Interviewer: What surface of the target does this binder cover?

Designer: A largely hydrophobic patch of helices and adjoining loops, edged with polar side chains, on an ArsR-family DNA-binding transcriptional regulator from Actinomadura. All structures and binding effects here are predictions, not experimental findings.

Interviewer: The target sequence is: MPDQATSSSLPEPELRCGAVVEPPSEKLREFLRGLASEQRQQMLELFAGGVELTVGTVAERLGVGQSNASQQLAVLRRGGLLTSRKDGKQVRYRVDTRSVERSLTELQAYLRTCCPPQDDNAADA

The starting nanobody, numbered sequentially rather than by an antibody scheme, is: QVQLQESGGGLVQAGGSLRLSCAASGTISSFLMAGWYRQAPGKERELVAGIFFLGITTYADSVKSRFTISRDNAKNTVYLQMNSLKPEDTAVYYCAALTLSGGLSLYWGQGTQVTVSS

This is the structural model for those sequences.
Amino acid sequence: MPDQATSSSLPEPELRCGAVVEPPSEKLREFLRGLASEQRQQMLELFAGGVELTVGTVAERLGVGQSNASQQLAVLRRGGLLTSRKDGKQVRYRVDTRSVERSLTELQAYLRTCCPPQDDNAADA
Amino acid sequence: QVQLQESGGGLVQAGGSLRLSCAASGTISSFLMAGWYRQAPGKERELVAGIFFLGITTYADSVKSRFTISRDNAKNTVYLQMNSLKPEDTAVYYCAALTLSGGLSLYWGQGTQVTVSS
Repeated sequence: MPDQATSSSLPEPELRCGAVVEPPSEKLREFLRGLASEQRQQMLELFAGGVELTVGTVAERLGVGQSNASQQLAVLRRGGLLTSRKDGKQVRYRVDTRSVERSLTELQAYLRTCCPPQDDNAADA
Repeated sequence: QVQLQESGGGLVQAGGSLRLSCAASGTISSFLMAGWYRQAPGKERELVAGIFFLGITTYADSVKSRFTISRDNAKNTVYLQMNSLKPEDTAVYYCAALTLSGGLSLYWGQGTQVTVSS
């Protein structure tokens, strides 16, 4: 059985694709980077339903400092998960639905060509 | 660490329905993405349906309006309701999940056979 070991130390599958798969775009990498934090995932959940939130509201709901919330929101914006606009002296964030949809489409195309974790792709045949 | 177990496959007549389940076990912090892929004999594996954080869903054009993906976060289970099944839906269906577990990790189930007879 490919990649399987006996015991609790079984190798964990990684996001790996065979030799014929193009690498993810920088945009897709930034999207995945934005998601690679439990704090940022919890932060994203606050935006469910398409709401628009200020940095202060996000900080308050997560129980974190405003500087930390601002930095994490910027990472999510860079990753295309959120977009922002100025509203007077405040910055308001919302889900960037179009950017998220584009990144998900690219991710799905990337994963369509990925095989389950295994040592040999059919391309060598 | 994370294991995915598919269930609900089988043989069904065209026009029928099946509901696939994909249950995750082990230590898992969250699903970033989960989905169903399928591979028919002689064909490449293709995405059928995906569900992401925030409830965003996506479907292959060939299954839109007939299939519905959903999840139960309390049970760490993803479902695929397949209605109006056609012989061309015959395939092995695989569950896949992208999780955050010390980094980004992709897990695959073993697959469940769906056969739609004409």

Is the variant with binder edits Ser29 to Thr, Phe52 to Leu and Thr58 to Tyr predicted to bind more strongly?

Designer: No, it is predicted to bind more weakly. In the starting design, CDR2's Phe52 rests against target Leu104, while Ser29 in CDR1 and Thr58 in CDR2 graze target Glu38 and Gln108, respectively. The variant has no reliable placement. Losing the aromatic ring may matter, but the edits cannot be separated.

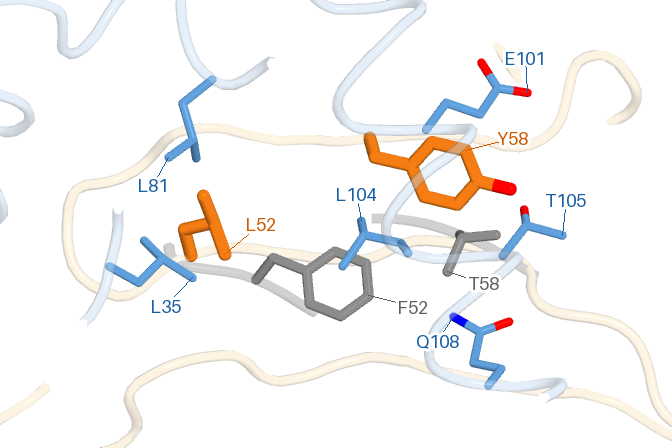
Phe52 to Leu and Thr58 to Tyr, with old side chains gray, new ones orange, and target residues, including Leu104 and Gln108, blue. Here and below, any dashes link polar atoms that lie close in one sampled model; a bond that most other predictions lack is treated as absent in the text.

Interviewer: Summarise the binding consequence of Phe52 to Met, Phe53 to Trp and Tyr107 to Ala.

Designer: Reduced predicted binding, with no dependable pose. In CDR2, Phe52 covers target Leu104 and Phe53 nestles against target Leu35 and Leu44; CDR3's Tyr107 has no lasting contact. Both CDR2 replacements are hydrophobic, so shape may matter as well as greasiness.

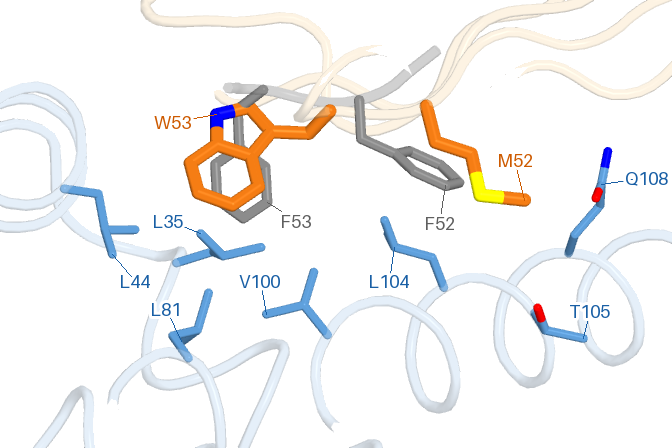
Phe53 to Trp and Phe52 to Met beside target Leu35, Leu44 and Leu104.

Interviewer: Would Leu98 to Phe bind better or worse than the running best?

Designer: Neither; it is predicted to be about the same. Leu98 in CDR3 brushes target Leu15 and Leu107. The ring sits more fully against target Leu107 and Leu111, and binder Arg45 gains a backbone hydrogen bond with target Arg112. These additions bring no clear benefit, so the edit is not kept.

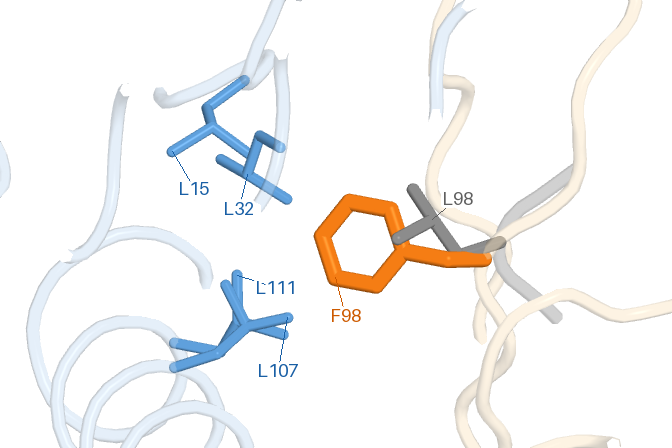
Leu98 to Phe among target Leu15, Leu107 and Leu111.

Interviewer: Is Leu54 to Trp predicted to strengthen binding?

Designer: No, weaker binding is expected. Leu54 in CDR2 lies against target Leu44 and Glu45. With tryptophan, the binder cannot be placed reliably, perhaps because the indole is too bulky for that spot on the helix.

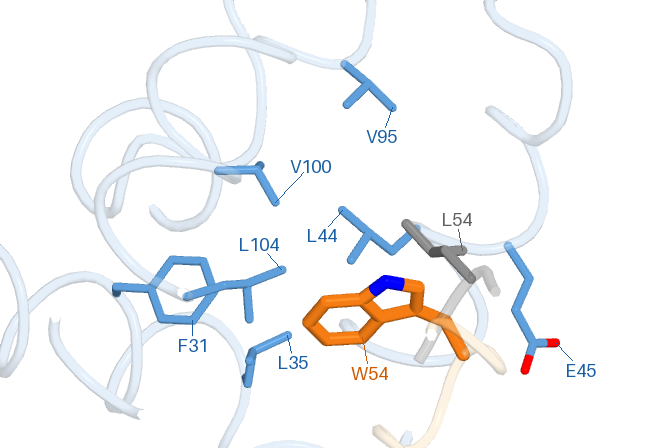
Leu54 to Trp near target Leu44, Glu45 and Val95.

Interviewer: What does Ser30 to Ala do to binding?

Designer: Predicted binding is essentially unaltered. This CDR1 position skims target Gln41 with either side chain, suggesting that the hydroxyl contributes little in this pose. Serine stays.

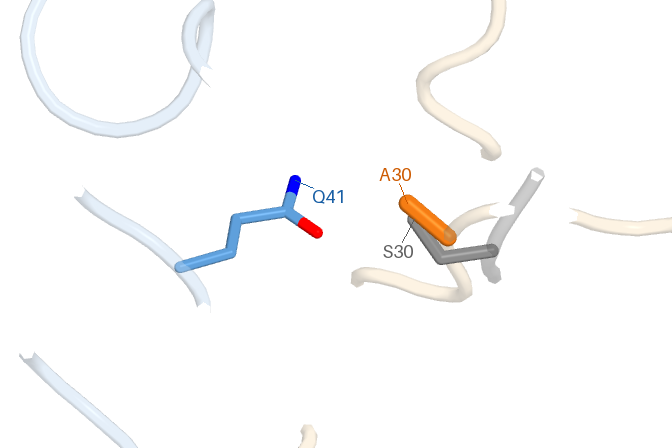
Ser30 to Ala beside target Gln41.

Interviewer: Would Leu98 to Ile, Leu104 to Ser and Tyr107 to Arg together bind better or worse?

Designer: Worse, by prediction, and no trustworthy pose emerges. Of these CDR3 residues, only Leu104 starts with a substantial contact, against target Leu32. A small polar serine would cover that leucine poorly, though the other edits may share the blame.

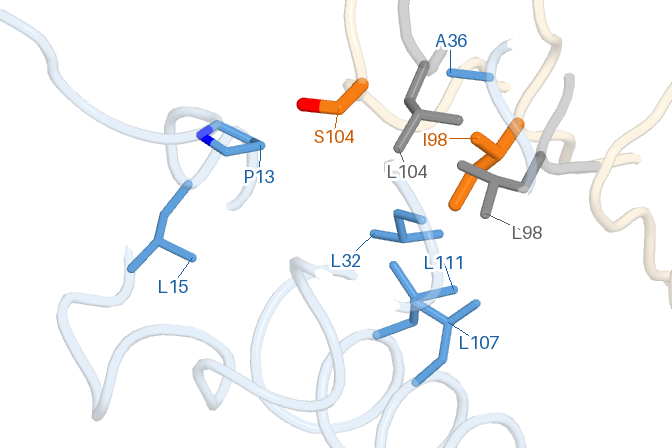
Leu104 to Ser and Leu98 to Ile near target Leu15, Leu32 and Leu107.

Interviewer: Is the Thr58 to Val variant expected to bind more strongly?

Designer: No, it is expected to bind more weakly, and its placement is uncertain. Binder Thr58 only grazes target Gln108, so packing hardly explains this. Valine swaps a hydroxyl for a methyl, which may suit that polar neighbour less well.

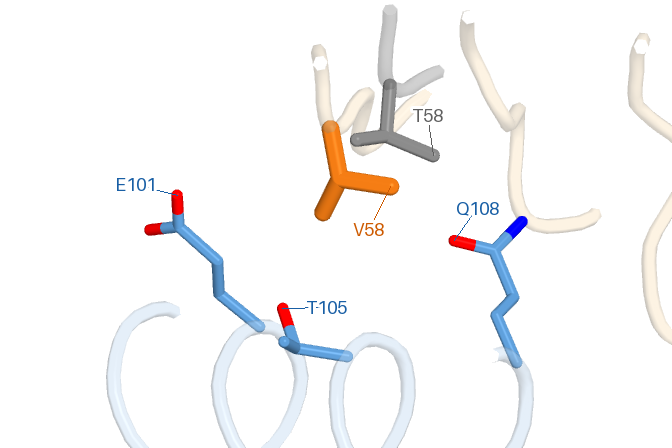
Thr58 to Val near target Glu101, Thr105 and Gln108.

Interviewer: Summarise the effect of Leu106 to Thr.

Designer: Reduced binding in the model. Leu106 in CDR3 contacts target Leu15 and Leu111, while the variant finds no convincing pose. Threonine is probably too short and polar for those leucines. The starting design remains the running best.

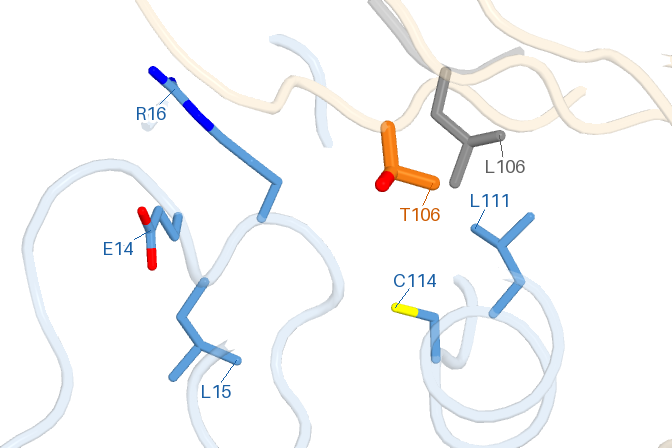
Leu106 to Thr near target Leu15, Leu111 and Cys114.

Interviewer: Would Met33 to Gly bind better or worse than that design?

Designer: Far better, by prediction, and it becomes the running best. Met33 in CDR1 leans on target Leu107, whereas glycine has no steady contact. However, binder Phe53 now reaches target Phe31 and Val100, and binder Leu54 reaches target Val95. Removing the side chain plausibly lets CDR2 settle further into the hydrophobic patch.

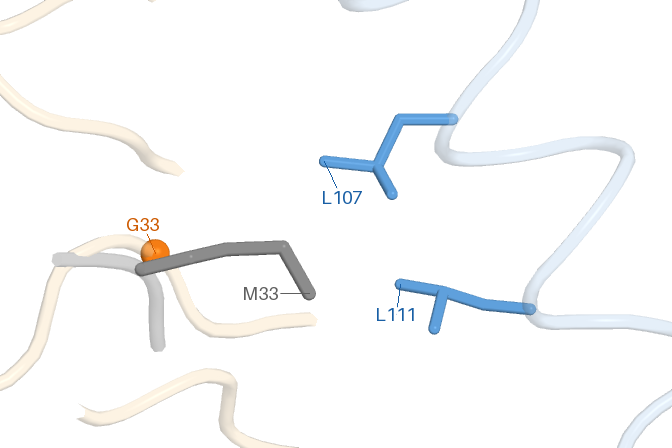
Met33 to Gly beside target Leu107 and Leu111.

Interviewer: Is adding Ser105 to Asp predicted to strengthen binding?

Designer: No, it is predicted to weaken it. Ser105 in CDR3 lightly touches target Arg16, but aspartate forms no salt bridge there, or any stable target contact. Binder Phe53 also loses target Val100. A nearby opposite charge does not guarantee a pairing.

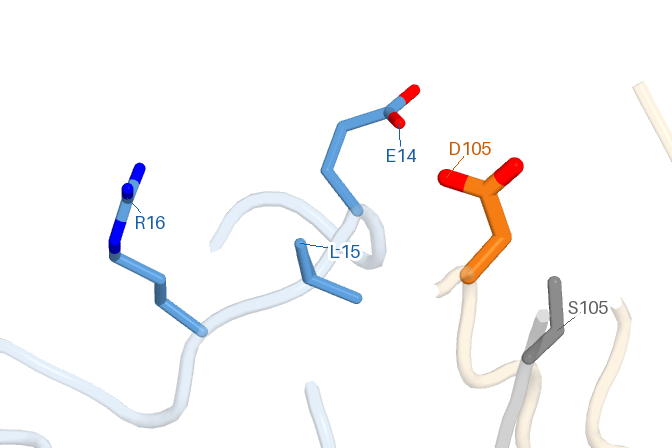
Ser105 to Asp near target Glu14, Leu15 and Arg16.

Interviewer: What is the consequence of Phe31 to Met, Leu98 to Val and Leu106 to Ile?

Designer: Enhanced predicted binding, and all three are carried forward. The pose shifts. In CDR3, Val98 trades leucine's glancing contacts for packing against target Leu111, Ile106 keeps target Leu111 and adds Cys114, and binder Leu104 gains target Leu107. CDR1 position 31 has no steady contact either way. The beta-branched side chains may fit better around target Leu111, but no edit is isolated.

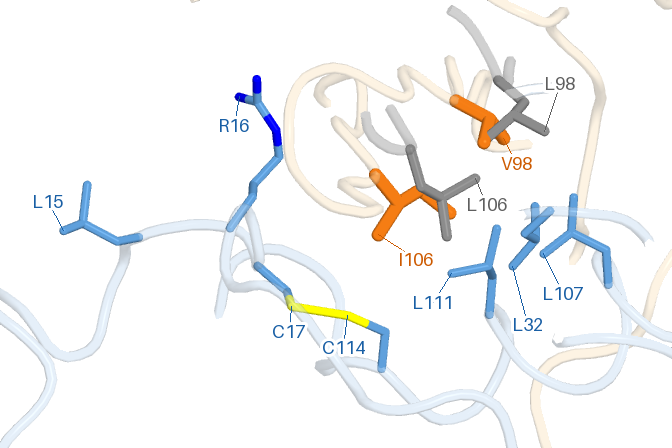
Leu106 to Ile and Leu98 to Val around target Leu107, Leu111 and Cys114.

Interviewer: Would Phe52 to Leu, Leu54 to Ile and Ser105 to Thr bind better or worse than the running best?

Designer: Far worse in the prediction, with no reliable pose. Beforehand, binder Phe52 meets target Leu104 and Gln108, binder Leu54 meets target Ala48 and Val95, and binder Ser105 has no regular partner. The edits look conservative, but CDR2 may depend on exact side-chain shapes.

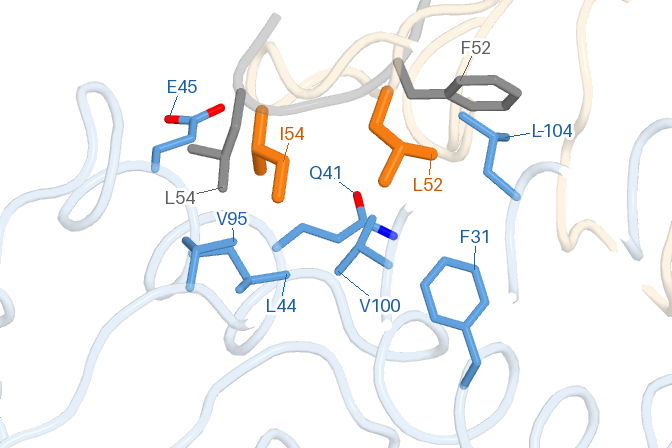
Leu54 to Ile and Phe52 to Leu near target Leu44, Val95 and Leu104.

Interviewer: Is the variant with Gly33 to Tyr, Phe52 to Tyr and Gly102 to Arg predicted to bind more strongly?

Designer: No, it is predicted to bind far more weakly. Unlike glycine, Tyr33 contacts target Leu107, Gln108 and Leu111, hydrogen bonding to the glutamine. Tyr52 keeps target Leu104 but loses Gln108, and CDR3 position 102 remains unengaged. As the pose shifts, binder Tyr37, Arg45 and Trp108 gain packing, but target Arg112 loses its salt bridge with binder Glu44 and its backbone hydrogen bond with binder Arg45. Binder Phe53 also leaves target Phe31. Bulk at position 33 may prop the binder out of place, though it is not tested alone here.

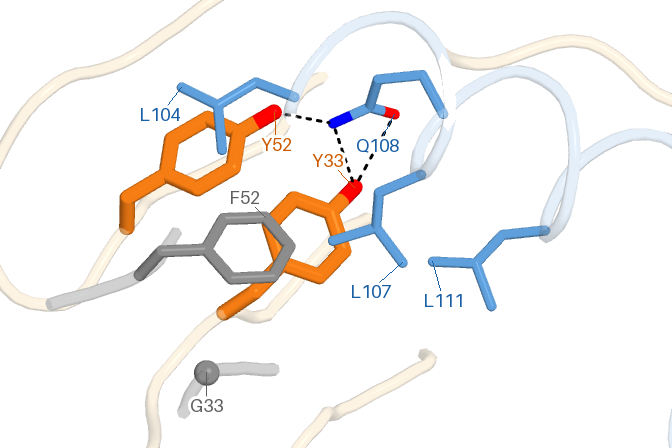
Phe52 to Tyr and Gly33 to Tyr beside target Leu104, Leu107, Gln108 and Leu111.

Interviewer: Summarise the consequence of Val98 to Leu, Leu100 to Tyr and Gly102 to Glu.

Designer: Greatly enhanced predicted binding, making this the running best. In CDR3, Leu100 lies against target Leu32, Leu35 and Ala36; Tyr100 instead spans target Ala36, Ser37, Glu38 and Gln41. A ring with a polar tip plausibly suits that polar edge. The restored Leu98 gives up target Leu111 and just brushes target Leu32 and Leu107, while Glu102, like glycine, has no steady partner.

The pose shifts too. Binder Ser30 hydrogen bonds to target Gln41, binder Leu32 exchanges target Leu35 for Gln41, and binder Tyr37 gains target Leu111. Binder Ile56 and Leu104 lose target Val100 and Leu107, respectively. The credit belongs to the edits as a set.

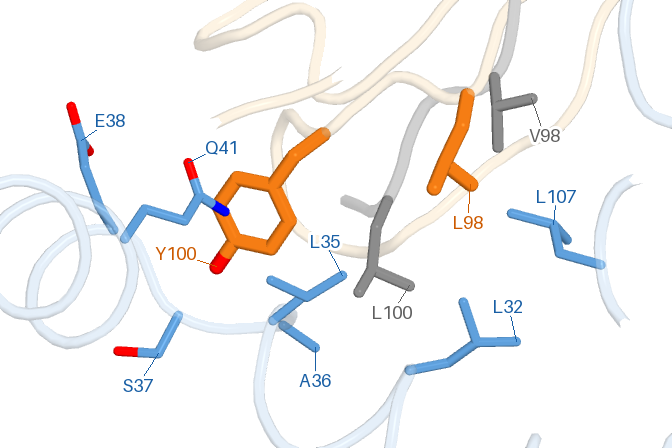
Leu100 to Tyr and Val98 to Leu near target Ala36, Ser37, Glu38, Gln41 and Leu107.

Interviewer: Would Ile106 to Tyr bind better or worse?

Designer: Worse, as modelled. Tyrosine keeps isoleucine's contact with target Leu111 and adds target Leu15, and binder Arg45 gains target Pro117. But the binder moves, and its Tyr37 and Trp108 both lose target Leu111. The larger ring may displace that framework packing, and isoleucine stays.

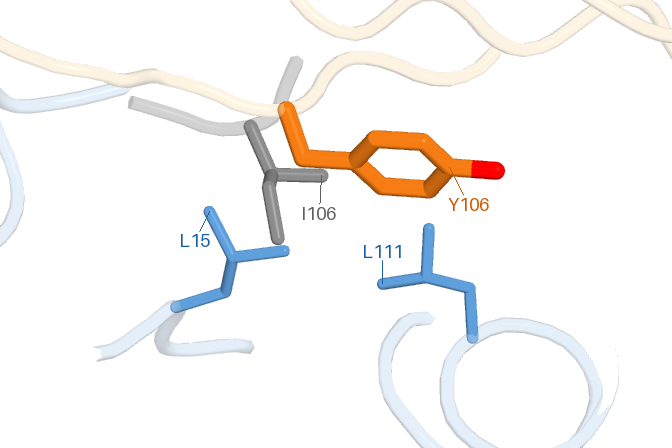
Ile106 to Tyr beside target Leu15 and Leu111.

Interviewer: Are Gly50 to Ile, Leu54 to Val and Tyr100 to Val together predicted to strengthen binding?

Designer: No, much weaker binding is predicted. In CDR2, position 50 swaps a faint contact with target Gln108 for one with Leu111, and Val54 loses leucine's hold on target Leu44, Glu45, Ala48 and Val95. Val100 meets target Leu32 and Ala36, leaving the polar edge. In the shifted pose, binder Ser30 and Leu32 lose target Gln41, and binder Tyr37 loses its hydrogen bond to the target Gln108 backbone. New packing by binder Phe52, Leu98 and Leu104 does not compensate. The valines may lack reach, though Ile50 could also contribute.

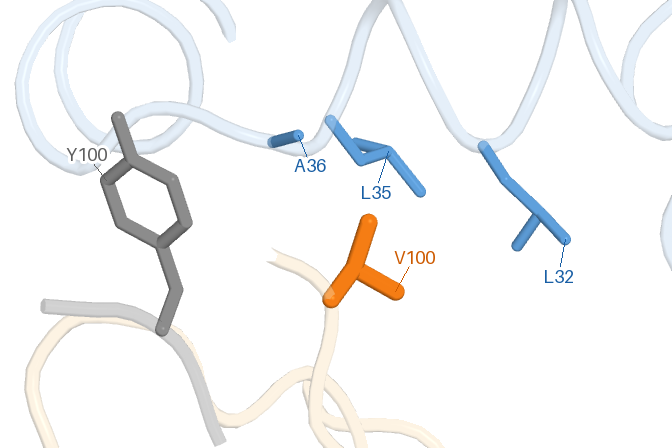
Tyr100 to Val, with the old binder laid onto the new pose, near target Leu32, Leu35 and Ala36.

Interviewer: Which design is best overall?

Designer: The one carrying Phe31 to Met, Met33 to Gly, Leu100 to Tyr, Gly102 to Glu and Leu106 to Ile. It is predicted to bind far better than the start, with a confidently modelled interface.

Its sequence is: QVQLQESGGGLVQAGGSLRLSCAASGTISSMLGAGWYRQAPGKERELVAGIFFLGITTYADSVKSRFTISRDNAKNTVYLQMNSLKPEDTAVYYCAALTYSEGLSIYWGQGTQVTVSS

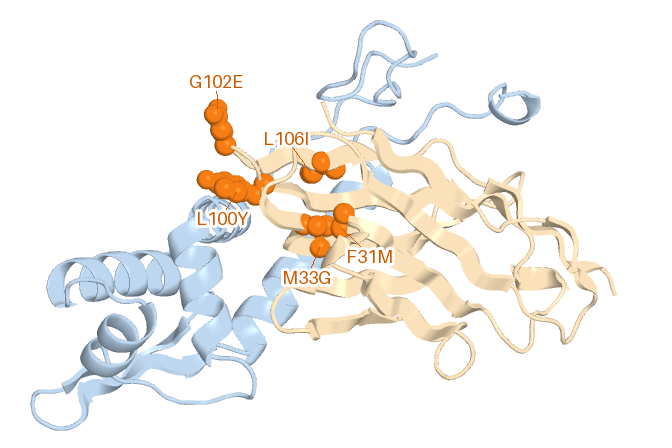
The whole final complex, target pale blue and binder pale orange, with side chains that differ from the start as orange spheres.

Interviewer: So what does this target want from a binder?

Designer: The predictions favor a hydrophobic CDR2: Phe52 and Ile56 on target Leu104, Phe53 among target Phe31, Leu35, Leu44, Leu81 and Val100, and Leu54 reaching target Ala48 and Val95. Glycine at binder position 33 seems to give that loop room to settle.

In CDR3, they favor Tyr100 along target Ala36 to Gln41, Leu104 against target Leu32, and a medium aliphatic residue at 106 against target Leu111. The framework contributes too: Tyr37 and Trp108 meet that same leucine, and Glu44 pairs with target Arg112. Binder Ser30 and Thr58 supply hydrogen bonds to target Gln41 and Gln108, respectively.

On the binder, the predictions disfavor tryptophan at 54, valine at 58, aspartate at 105, and threonine or tyrosine at 106. They also argue against bulk at 33 and, less certainly because the edits come in groups, against replacing either CDR2 phenylalanine or shortening Leu54 and Tyr100. They tend to favor a side chain that preserves the surrounding fit over one that merely adds contacts of its own.